User: Which surface of the target, a peptidyl carrier protein from Pseudomonadota, does this nanobody cover?

Target: MLGNKLLAYIAENYLGGECQQFALDTPLLELNIIDSSALFDLVDLLRREAGVTVPLKAVVPTNFKSVQHMLDLVERLQSESRPALAQAAGVA

Starting nanobody: QVQLQESGGGLVQAGGSLRLSCAASGNINRLWIMGWYRQAPGKEREFVAGILGGITEYADSVKGRFTISRDNAKNTVYLQMNSLKPEDTAVYYCAARSISSEYIYWGQGTQVTVSS

A model of the two together, with the target as the first chain:
């Protein structure tokens, strides 16, 4: 569900709205489909659609290499929000 | 190269307020995360607040009392500290990082002392 929303967002905003064949593991940064400026908008999308708090320290290219990397980030954040592991994060 | 200069620290009584400023020089824009850390004597440096565009983040210990804001025209980030407690006594450091990098630029720090 979240994966389909991310794929649709990227198609509309960075691929001219045309349906293109790309997958969860398509290397978005390597192929120049998105750039680092897109990370700002994608963080906002993840907060809205997944209901997770994305710590600012997680806003790095590694977590945005593909839709699958973004899904993995969300899963880690959802796991960390369980009572035993909640922690705030920042610039660093 | 980025340089960060903090100002606004000082001595204040508990319950009081201070406003910290951090002026950034160099090539900083909206794609940079700016924020504040603090370090009390004998403790590790800890996150206080961060800002990226309209997104703000706060440590639980300061939520509701501290407000981070940013003046894009001046490349300056502010920390408004209200309802200060002796526990807020620390050296406060400005930090900045491009979202495209993991390298962190640090300021020299400004002392905040909250007395009873």
């Amino acid at each position: 569900m979240l994966g389909n929303k991310l794929l649709a967002y990227i198609a509309e905003n960075y691929l001219g709205g045309e349906c293109q064949q790309f997958a969860l593991d398509t290397p978005l940064l390597e192929l120049n489909i998105i750039d680092s400026s897109a990370l700002f908008d994608l963080v906002d999308l993840l907060r809205r659609e997944a209901g997770v708090t994305v710590p600012l320290k997680a806003v790095v290219p590694t977590n945005f290499k593909s839709v699958q990397h973004m899904l993995d980030l969300v899963e880690r954040l959802q796991s960390e929000s369980r009572p035993a592991l909640a922690q705030a994060a920042g610039v660093a | 190269q980025v340089q960060l200069q903090e100002s606004g620290g000082g001595l204040v009584q508990a319950g009081g307020s201070l406003r910290l400023s951090c002026a950034a020089s160099g090539n900083i824009n909206r794609l940079w995360i700016m924020g504040w850390y603090r370090q009390a004597p004998g403790k590790e440096r800890e996150f206080v607040a961060g800002i990226l565009g309209g997104i703000t983040e706060y440590a639980d210990s300061v939520k509701g009392r501290f407000t981070i804001s940013r003046d894009n025209a001046k490349n300056t980030v502010y920390l408004q500290m209200n309802s200060l407690k002796p526990e807020d006594t620390a050296v406060y450091y400005c930090a900045a990082r491009s979202i495209s990098s993991e390298y962190i630029y640090w300021g020299q720090g400004t002392q905040v002392t909250v007395s009873s």

Reply: It covers the target's helical Ser36, Ser37 and Phe40, the stretch around Leu56 and Val59, and the tail from Ala89 to Ala92. Numbering is sequential along each chain, rather than by an antibody scheme. All structures and binding changes here are computed, with each variant judged by its predicted interface, and none is measured.

User: What happens in the first trial, with p.Ile55Glu and p.Ala96Leu?

Reply: The binder's Ile55, in CDR2, rests against target Arg47, while Ala96 in CDR3 grazes target Val91. The modelled interface deteriorates sharply. No reliable placement emerges, and either mutation could be responsible.

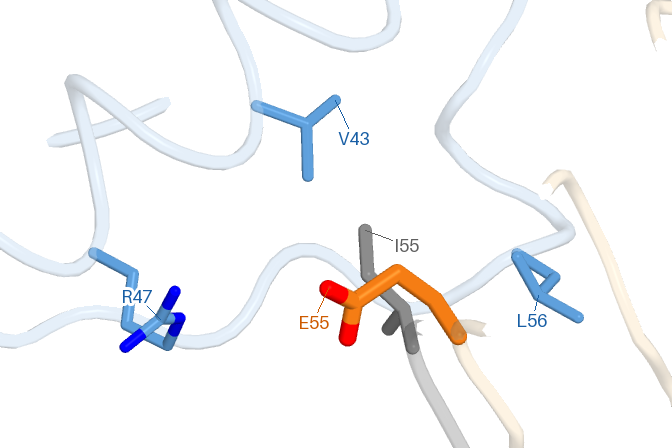
The p.Ile55Glu site beside target Val43, Arg47 and Leu56, with the old side chain gray, the new one orange and target residues blue. Only one of the repeated predictions is pictured each time, with dashes for its possible hydrogen bonds; a bond that most other predictions lack is treated as absent in the text.

User: What about p.Arg30Phe in CDR1?

Reply: Arg30 only brushes target Ser37 and Phe40. The modelled interface is essentially unchanged. The phenylalanine finds no lasting partner, and the starting design remains the current lead.

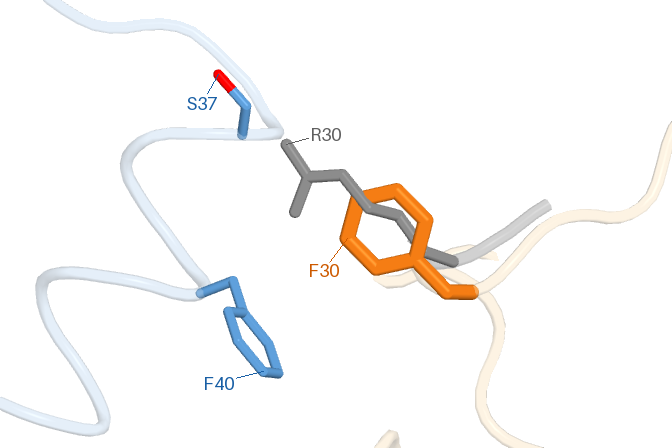
The p.Arg30Phe site with target Ser37 and Phe40.

User: And p.Ile33Tyr with p.Arg97Met?

Reply: Ile33 in CDR1 lies against target Leu56 and Val91, and Arg97 in CDR3 hydrogen-bonds to the target backbone at Leu56, Val59 and Val91. The pair is expected to reduce affinity greatly. The binder's position becomes uncertain. Methionine cannot replace arginine's hydrogen bonds and tyrosine may be too bulky, but their effects are not separated.

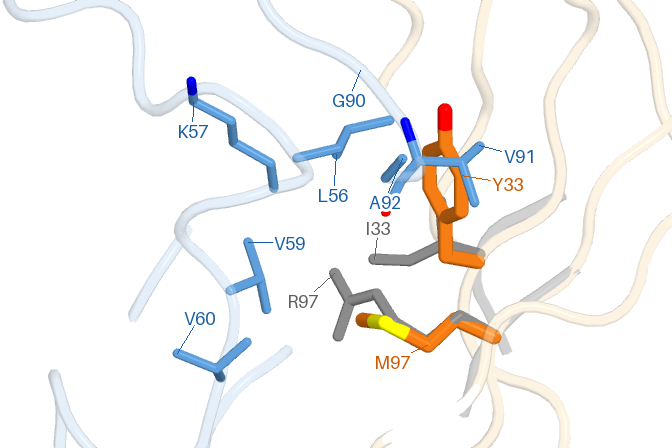
The p.Ile33Tyr and p.Arg97Met variant laid onto the earlier pose, near target Leu56, Val59 and Val91.

User: How does p.Gly35Arg fare?

Reply: This CDR1 glycine just reaches target Val91. The modelled interface deteriorates severely. No dependable complex is predicted, perhaps because a long, charged side chain intrudes where the target's tail sits.

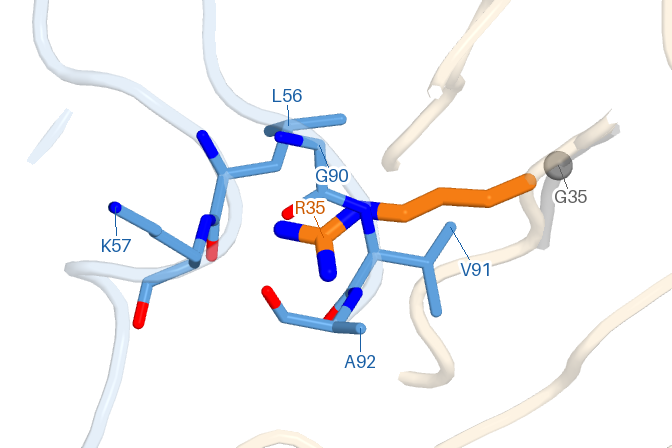
The p.Gly35Arg variant laid onto the earlier pose, near target Leu56 and Val91.

User: What do p.Ser98Tyr and p.Ile104Val do in CDR3?

Reply: Ser98 has no consistent partner, and Ile104 leans on target Ala92. The modelled interface improves, making this variant the current lead. Tyr98 lies against target Ser36 and hydrogen-bonds to it, while Val104 makes no stable contact. The binder's Ser100 also bonds to Ser36, and its Ile33 and Ile99 reach target Val59 and Leu39, respectively. A better-seated CDR3 may explain the gain, though neither mutation is tested alone.

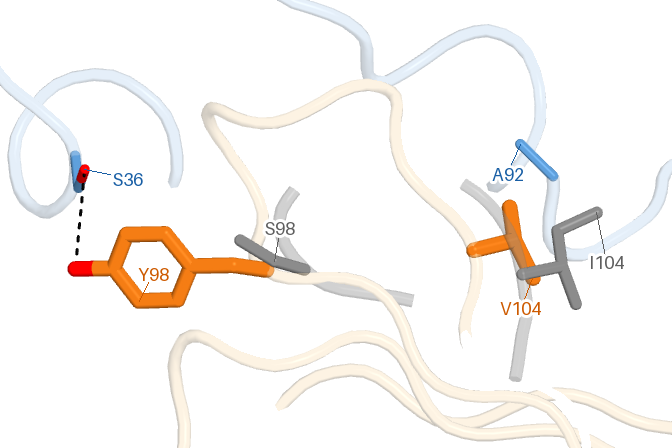
The p.Ser98Tyr and p.Ile104Val sites with target Ser36 and Ala92.

User: How about p.Leu31Trp?

Reply: Leu31 in CDR1 nestles against target Ser36, Ser37 and Phe40. The mutation is expected to reduce affinity. Tryptophan touches the same residues, so the contacts do not explain the loss.

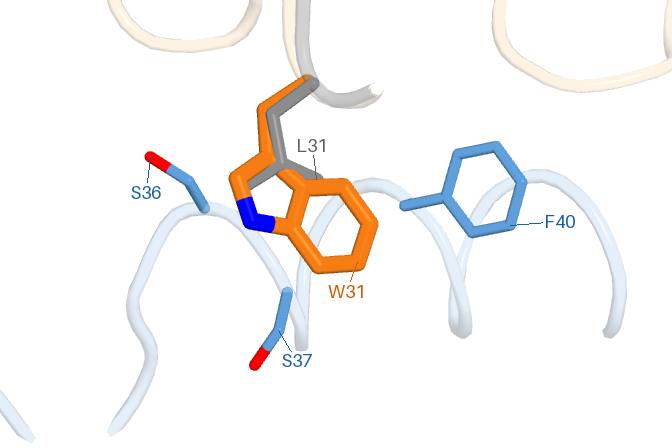
The p.Leu31Trp site with target Ser36, Ser37 and Phe40.

User: What comes of p.Glu102Tyr?

Reply: Glu102 in CDR3 skims target Val60, Pro61 and Thr62. This mutation is expected to enhance affinity and joins the current lead. Tyrosine settles against Val60 and Pro61 and hydrogen-bonds to Thr62, including its backbone. Its ring probably suits the nonpolar pair while its hydroxyl serves the polar neighbour.

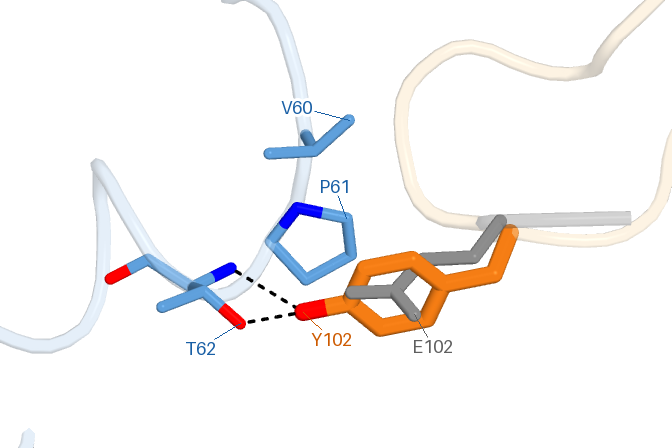
The p.Glu102Tyr site with target Val60, Pro61 and Thr62.

User: And p.Tyr102Val?

Reply: This replaces the ring on target Val60 and Pro61 and its bonds to Thr62. The modelled interface deteriorates. Valine only grazes Pro61, and is probably too short to cover the patch.

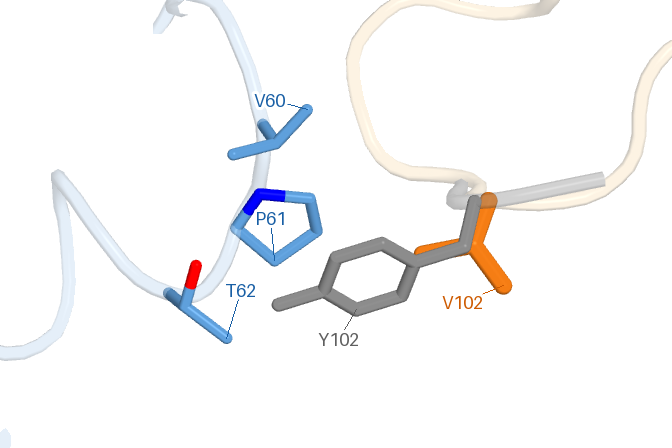
The p.Tyr102Val site with target Val60, Pro61 and Thr62.

User: What about p.Leu31Ile with p.Ile51Tyr?

Reply: Leu31 contacts target Ser36, Ser37 and Phe40, while Ile51 in CDR2 hardly meets target Leu56. Together the mutations are expected to reduce affinity. Ile31 loses Ser37, as does a hydrogen bond from the binder's Arg30, and Tyr51 stays marginal. Altered branching may shift CDR1, but the tyrosine could also contribute.

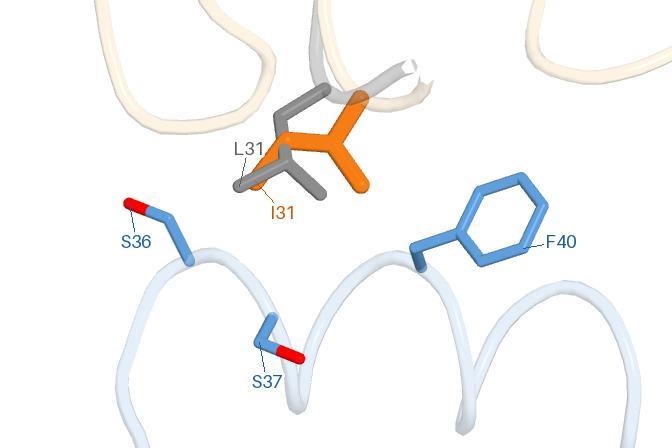
The p.Leu31Ile site with target Ser36, Ser37 and Phe40.

User: How do p.Leu31Tyr and p.Arg97Tyr turn out?

Reply: Leu31 sits on that same helix, and Arg97 bonds to the target backbone at Leu56 and Val59. The modelled interface deteriorates badly. The prediction settles on no clear arrangement. Losing arginine's reach and hydrogen-bond donors is a plausible cause, as is extra bulk at binder position 31.

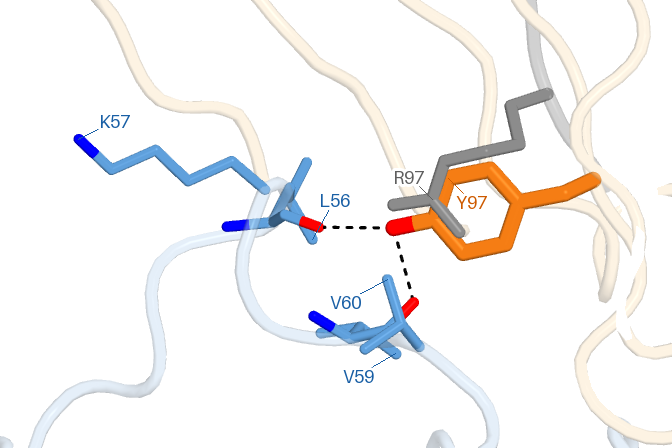
The p.Arg97Tyr site with target Leu56, Lys57, Val59 and Val60.

User: And p.Leu52Tyr with p.Gly53Ser in CDR2?

Reply: Leu52 bridges target Phe40 and Leu56, and Gly53 lightly touches Phe40. This trial is expected to reduce affinity substantially. No trustworthy pose remains. Tyrosine may overfill the hydrophobic space, or the loop may need glycine's flexibility.

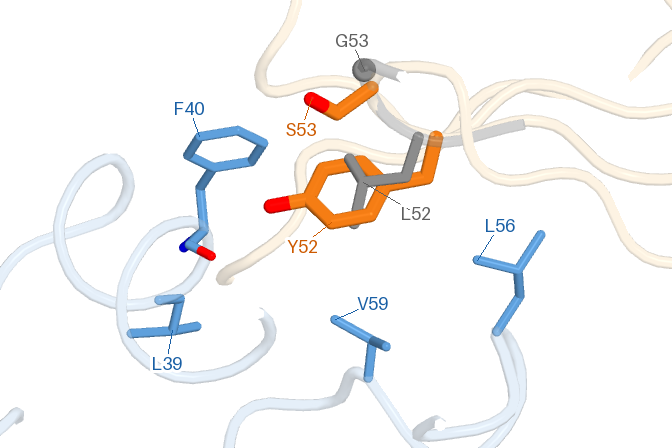
The p.Leu52Tyr and p.Gly53Ser sites near target Phe40 and Leu56.

User: What does p.Glu57Trp do?

Reply: Glu57 in CDR2 lies along target Pro55 and Leu56, bonding to the latter's backbone. The modelled interface deteriorates drastically. The binder cannot be placed with confidence, possibly because the large ring cannot accept a backbone hydrogen bond as a carboxylate can.

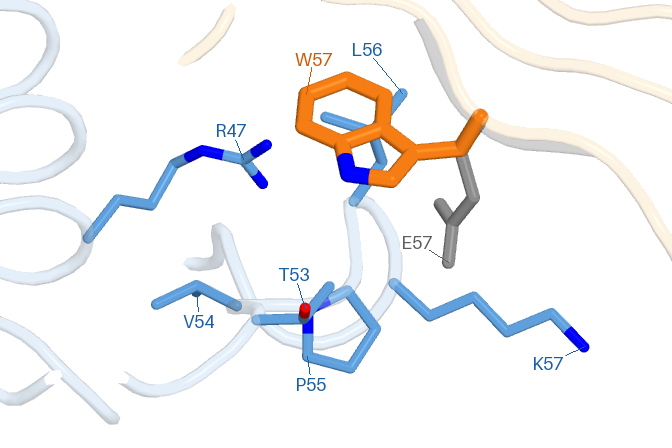
The p.Glu57Trp variant laid onto the earlier pose, near target Pro55, Leu56 and Lys57.

User: What about p.Tyr98Asn with p.Ser100Thr?

Reply: Both original residues hydrogen-bond to target Ser36, and Tyr98 also presses against it. The pair is expected to reduce affinity. Asn98 only brushes Ser36, and Thr100 touches it without bonding. The binder also loses its Arg30 bond to Ser37, Ile33 contact with Val59 and one aspect of Tyr102's bonding to Thr62, suggesting wider loosening from either mutation or both.

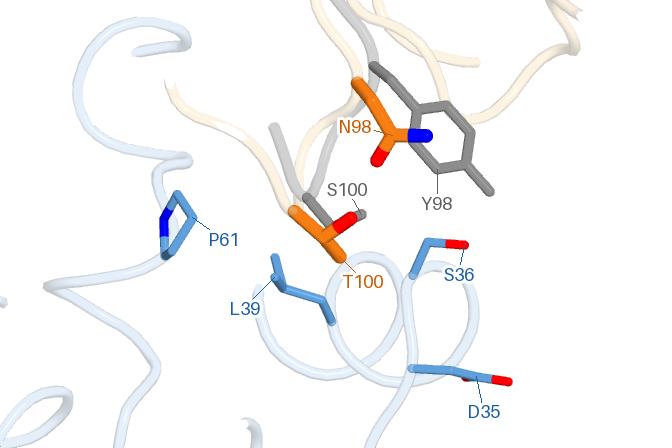
The p.Tyr98Asn and p.Ser100Thr sites near target Ser36 and Leu39.

User: How does p.Ile51Phe fare?

Reply: Ile51 makes only glancing contact with target Leu56. The modelled interface deteriorates greatly. No convincing pose appears, and the contacts offer no explanation. Simple bulk is doubtful too, since the earlier variant containing Tyr51 keeps its pose.

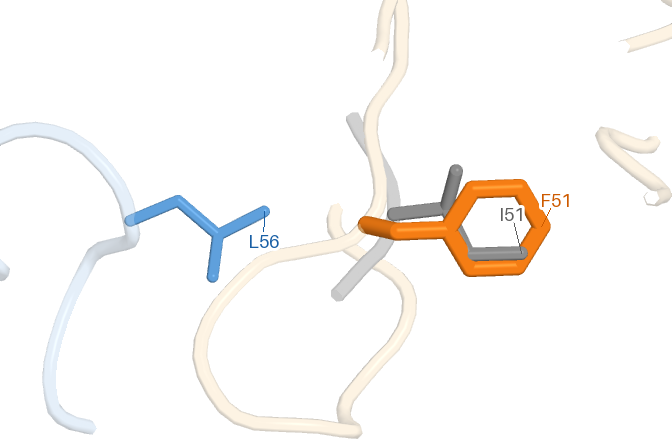
The p.Ile51Phe variant laid onto the earlier pose, near target Leu56.

User: And p.Tyr102Lys?

Reply: Tyr102 covers target Val60 and Pro61 and bonds to Thr62. Lysine is expected to reduce affinity sharply. It holds no lasting contact, and although the binder's Ser100 now rests on target Ser36, its Arg30 loses the bond to Ser37. A flexible, charged chain seems poorly matched to this largely nonpolar patch.

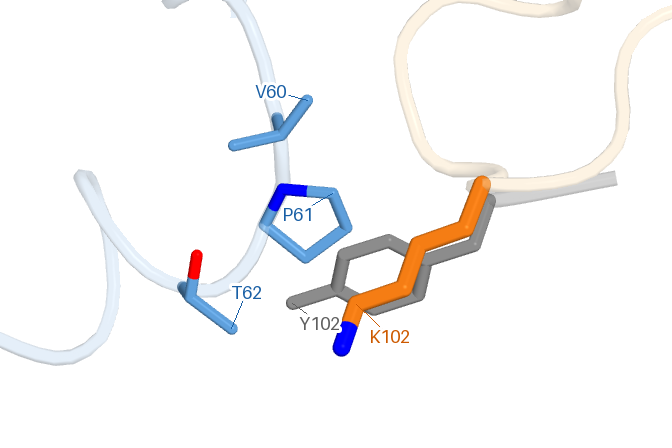
The p.Tyr102Lys site with target Val60, Pro61 and Thr62.

User: What happens with p.Gly50Ser?

Reply: Gly50 in CDR2 sits just within reach of target Leu56. The modelled interface deteriorates severely. Serine now presses on Leu56 and the binder's Ser100 on target Ser36, but Glu57 of the binder stops packing against Leu56. Even a small side chain may take space that this leucine needs.

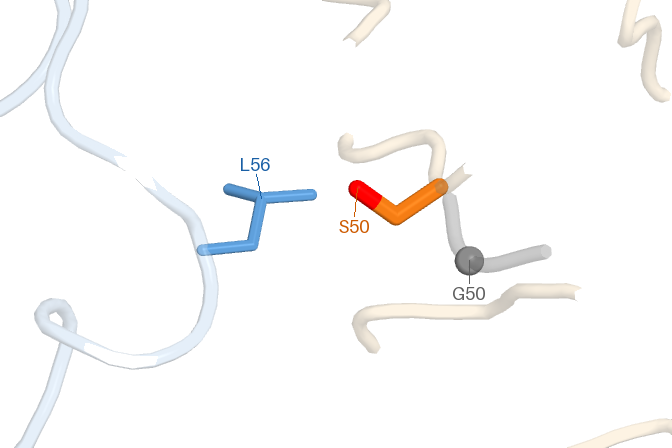
The p.Gly50Ser site with target Leu56.

User: How about p.Ile55Gln?

Reply: Ile55 rests against target Arg47. The modelled interface improves, and this becomes the current lead. Glutamine instead lies against target Thr53 and Leu56 and hydrogen-bonds to the backbone of Val54. A neutral amide appears to suit this exposed loop backbone. The earlier glutamate came with another mutation, so it cannot establish whether charge matters.

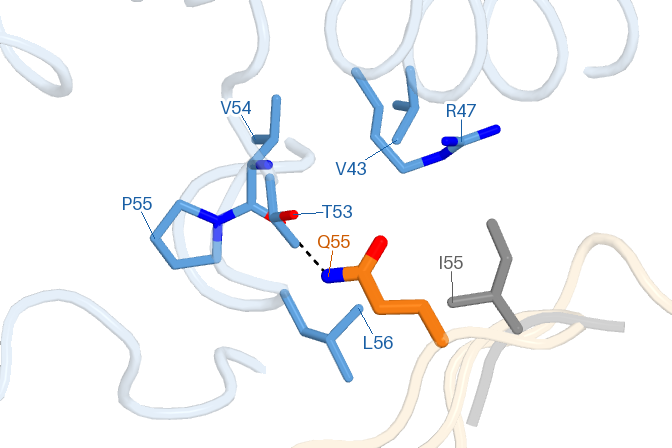
The p.Ile55Gln site with target Arg47, Thr53, Val54 and Leu56.

User: And p.Tyr102Phe?

Reply: This removes only the hydroxyl from the tyrosine that contacts target Val60, Pro61 and Thr62. It is expected to reduce affinity. The ring still meets those residues, but the hydrogen bonds disappear. The binder's Phe47 also loses target Ala89, and its Arg97 loses the backbone bond to target Val91. The hydroxyl likely helps hold the whole pose.

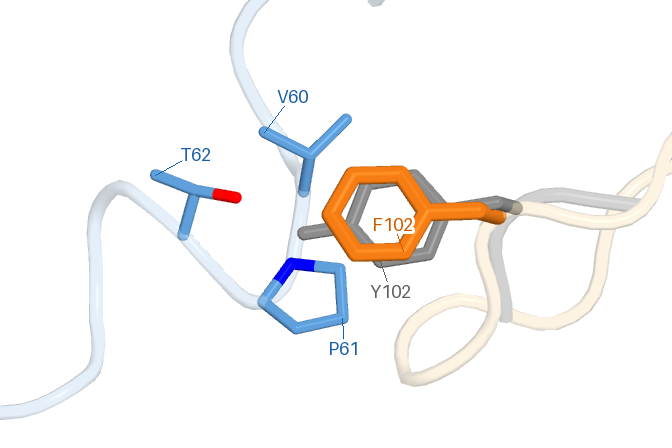
The p.Tyr102Phe site with target Val60, Pro61 and Thr62.

User: Which design is best overall?

Reply: The one carrying p.Ile55Gln, p.Ser98Tyr, p.Glu102Tyr and p.Ile104Val. Its modelled interface improves greatly on the start and is confidently predicted, with Val104 now resting on target Ala92.

Final nanobody: QVQLQESGGGLVQAGGSLRLSCAASGNINRLWIMGWYRQAPGKEREFVAGILGGQTEYADSVKGRFTISRDNAKNTVYLQMNSLKPEDTAVYYCAARYISSYYVYWGQGTQVTVSS

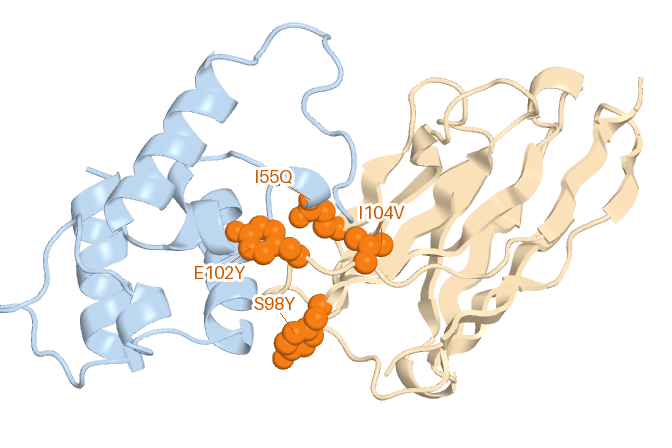
The final complex, with the target pale blue, the binder pale orange and side chains that differ from the start as orange spheres.

User: What does this target want from a binder?

Reply: The predictions favor aliphatic side chains, the binder's Leu31, Ile33, Leu52 and Ile99, over the hydrophobic surface formed by target Phe40, Leu56 and Val59. The target's exposed backbone from Val54 to Val59 suits hydrogen-bonding partners, supplied by Gln55, Glu57 and Arg97, though the arginine is never changed alone. The binder's framework Tyr37 and Phe47 support the target's tail.

At the edges, they favor Tyr98 and Ser100 against target Ser36, and Tyr102, with both ring and hydroxyl, across target Val60 to Thr62. They disfavor replacing the binder's Gly35 or Gly50, or putting large rings at its positions 31, 51 and 57. Even binder residues that scarcely contact the target can be costly to change.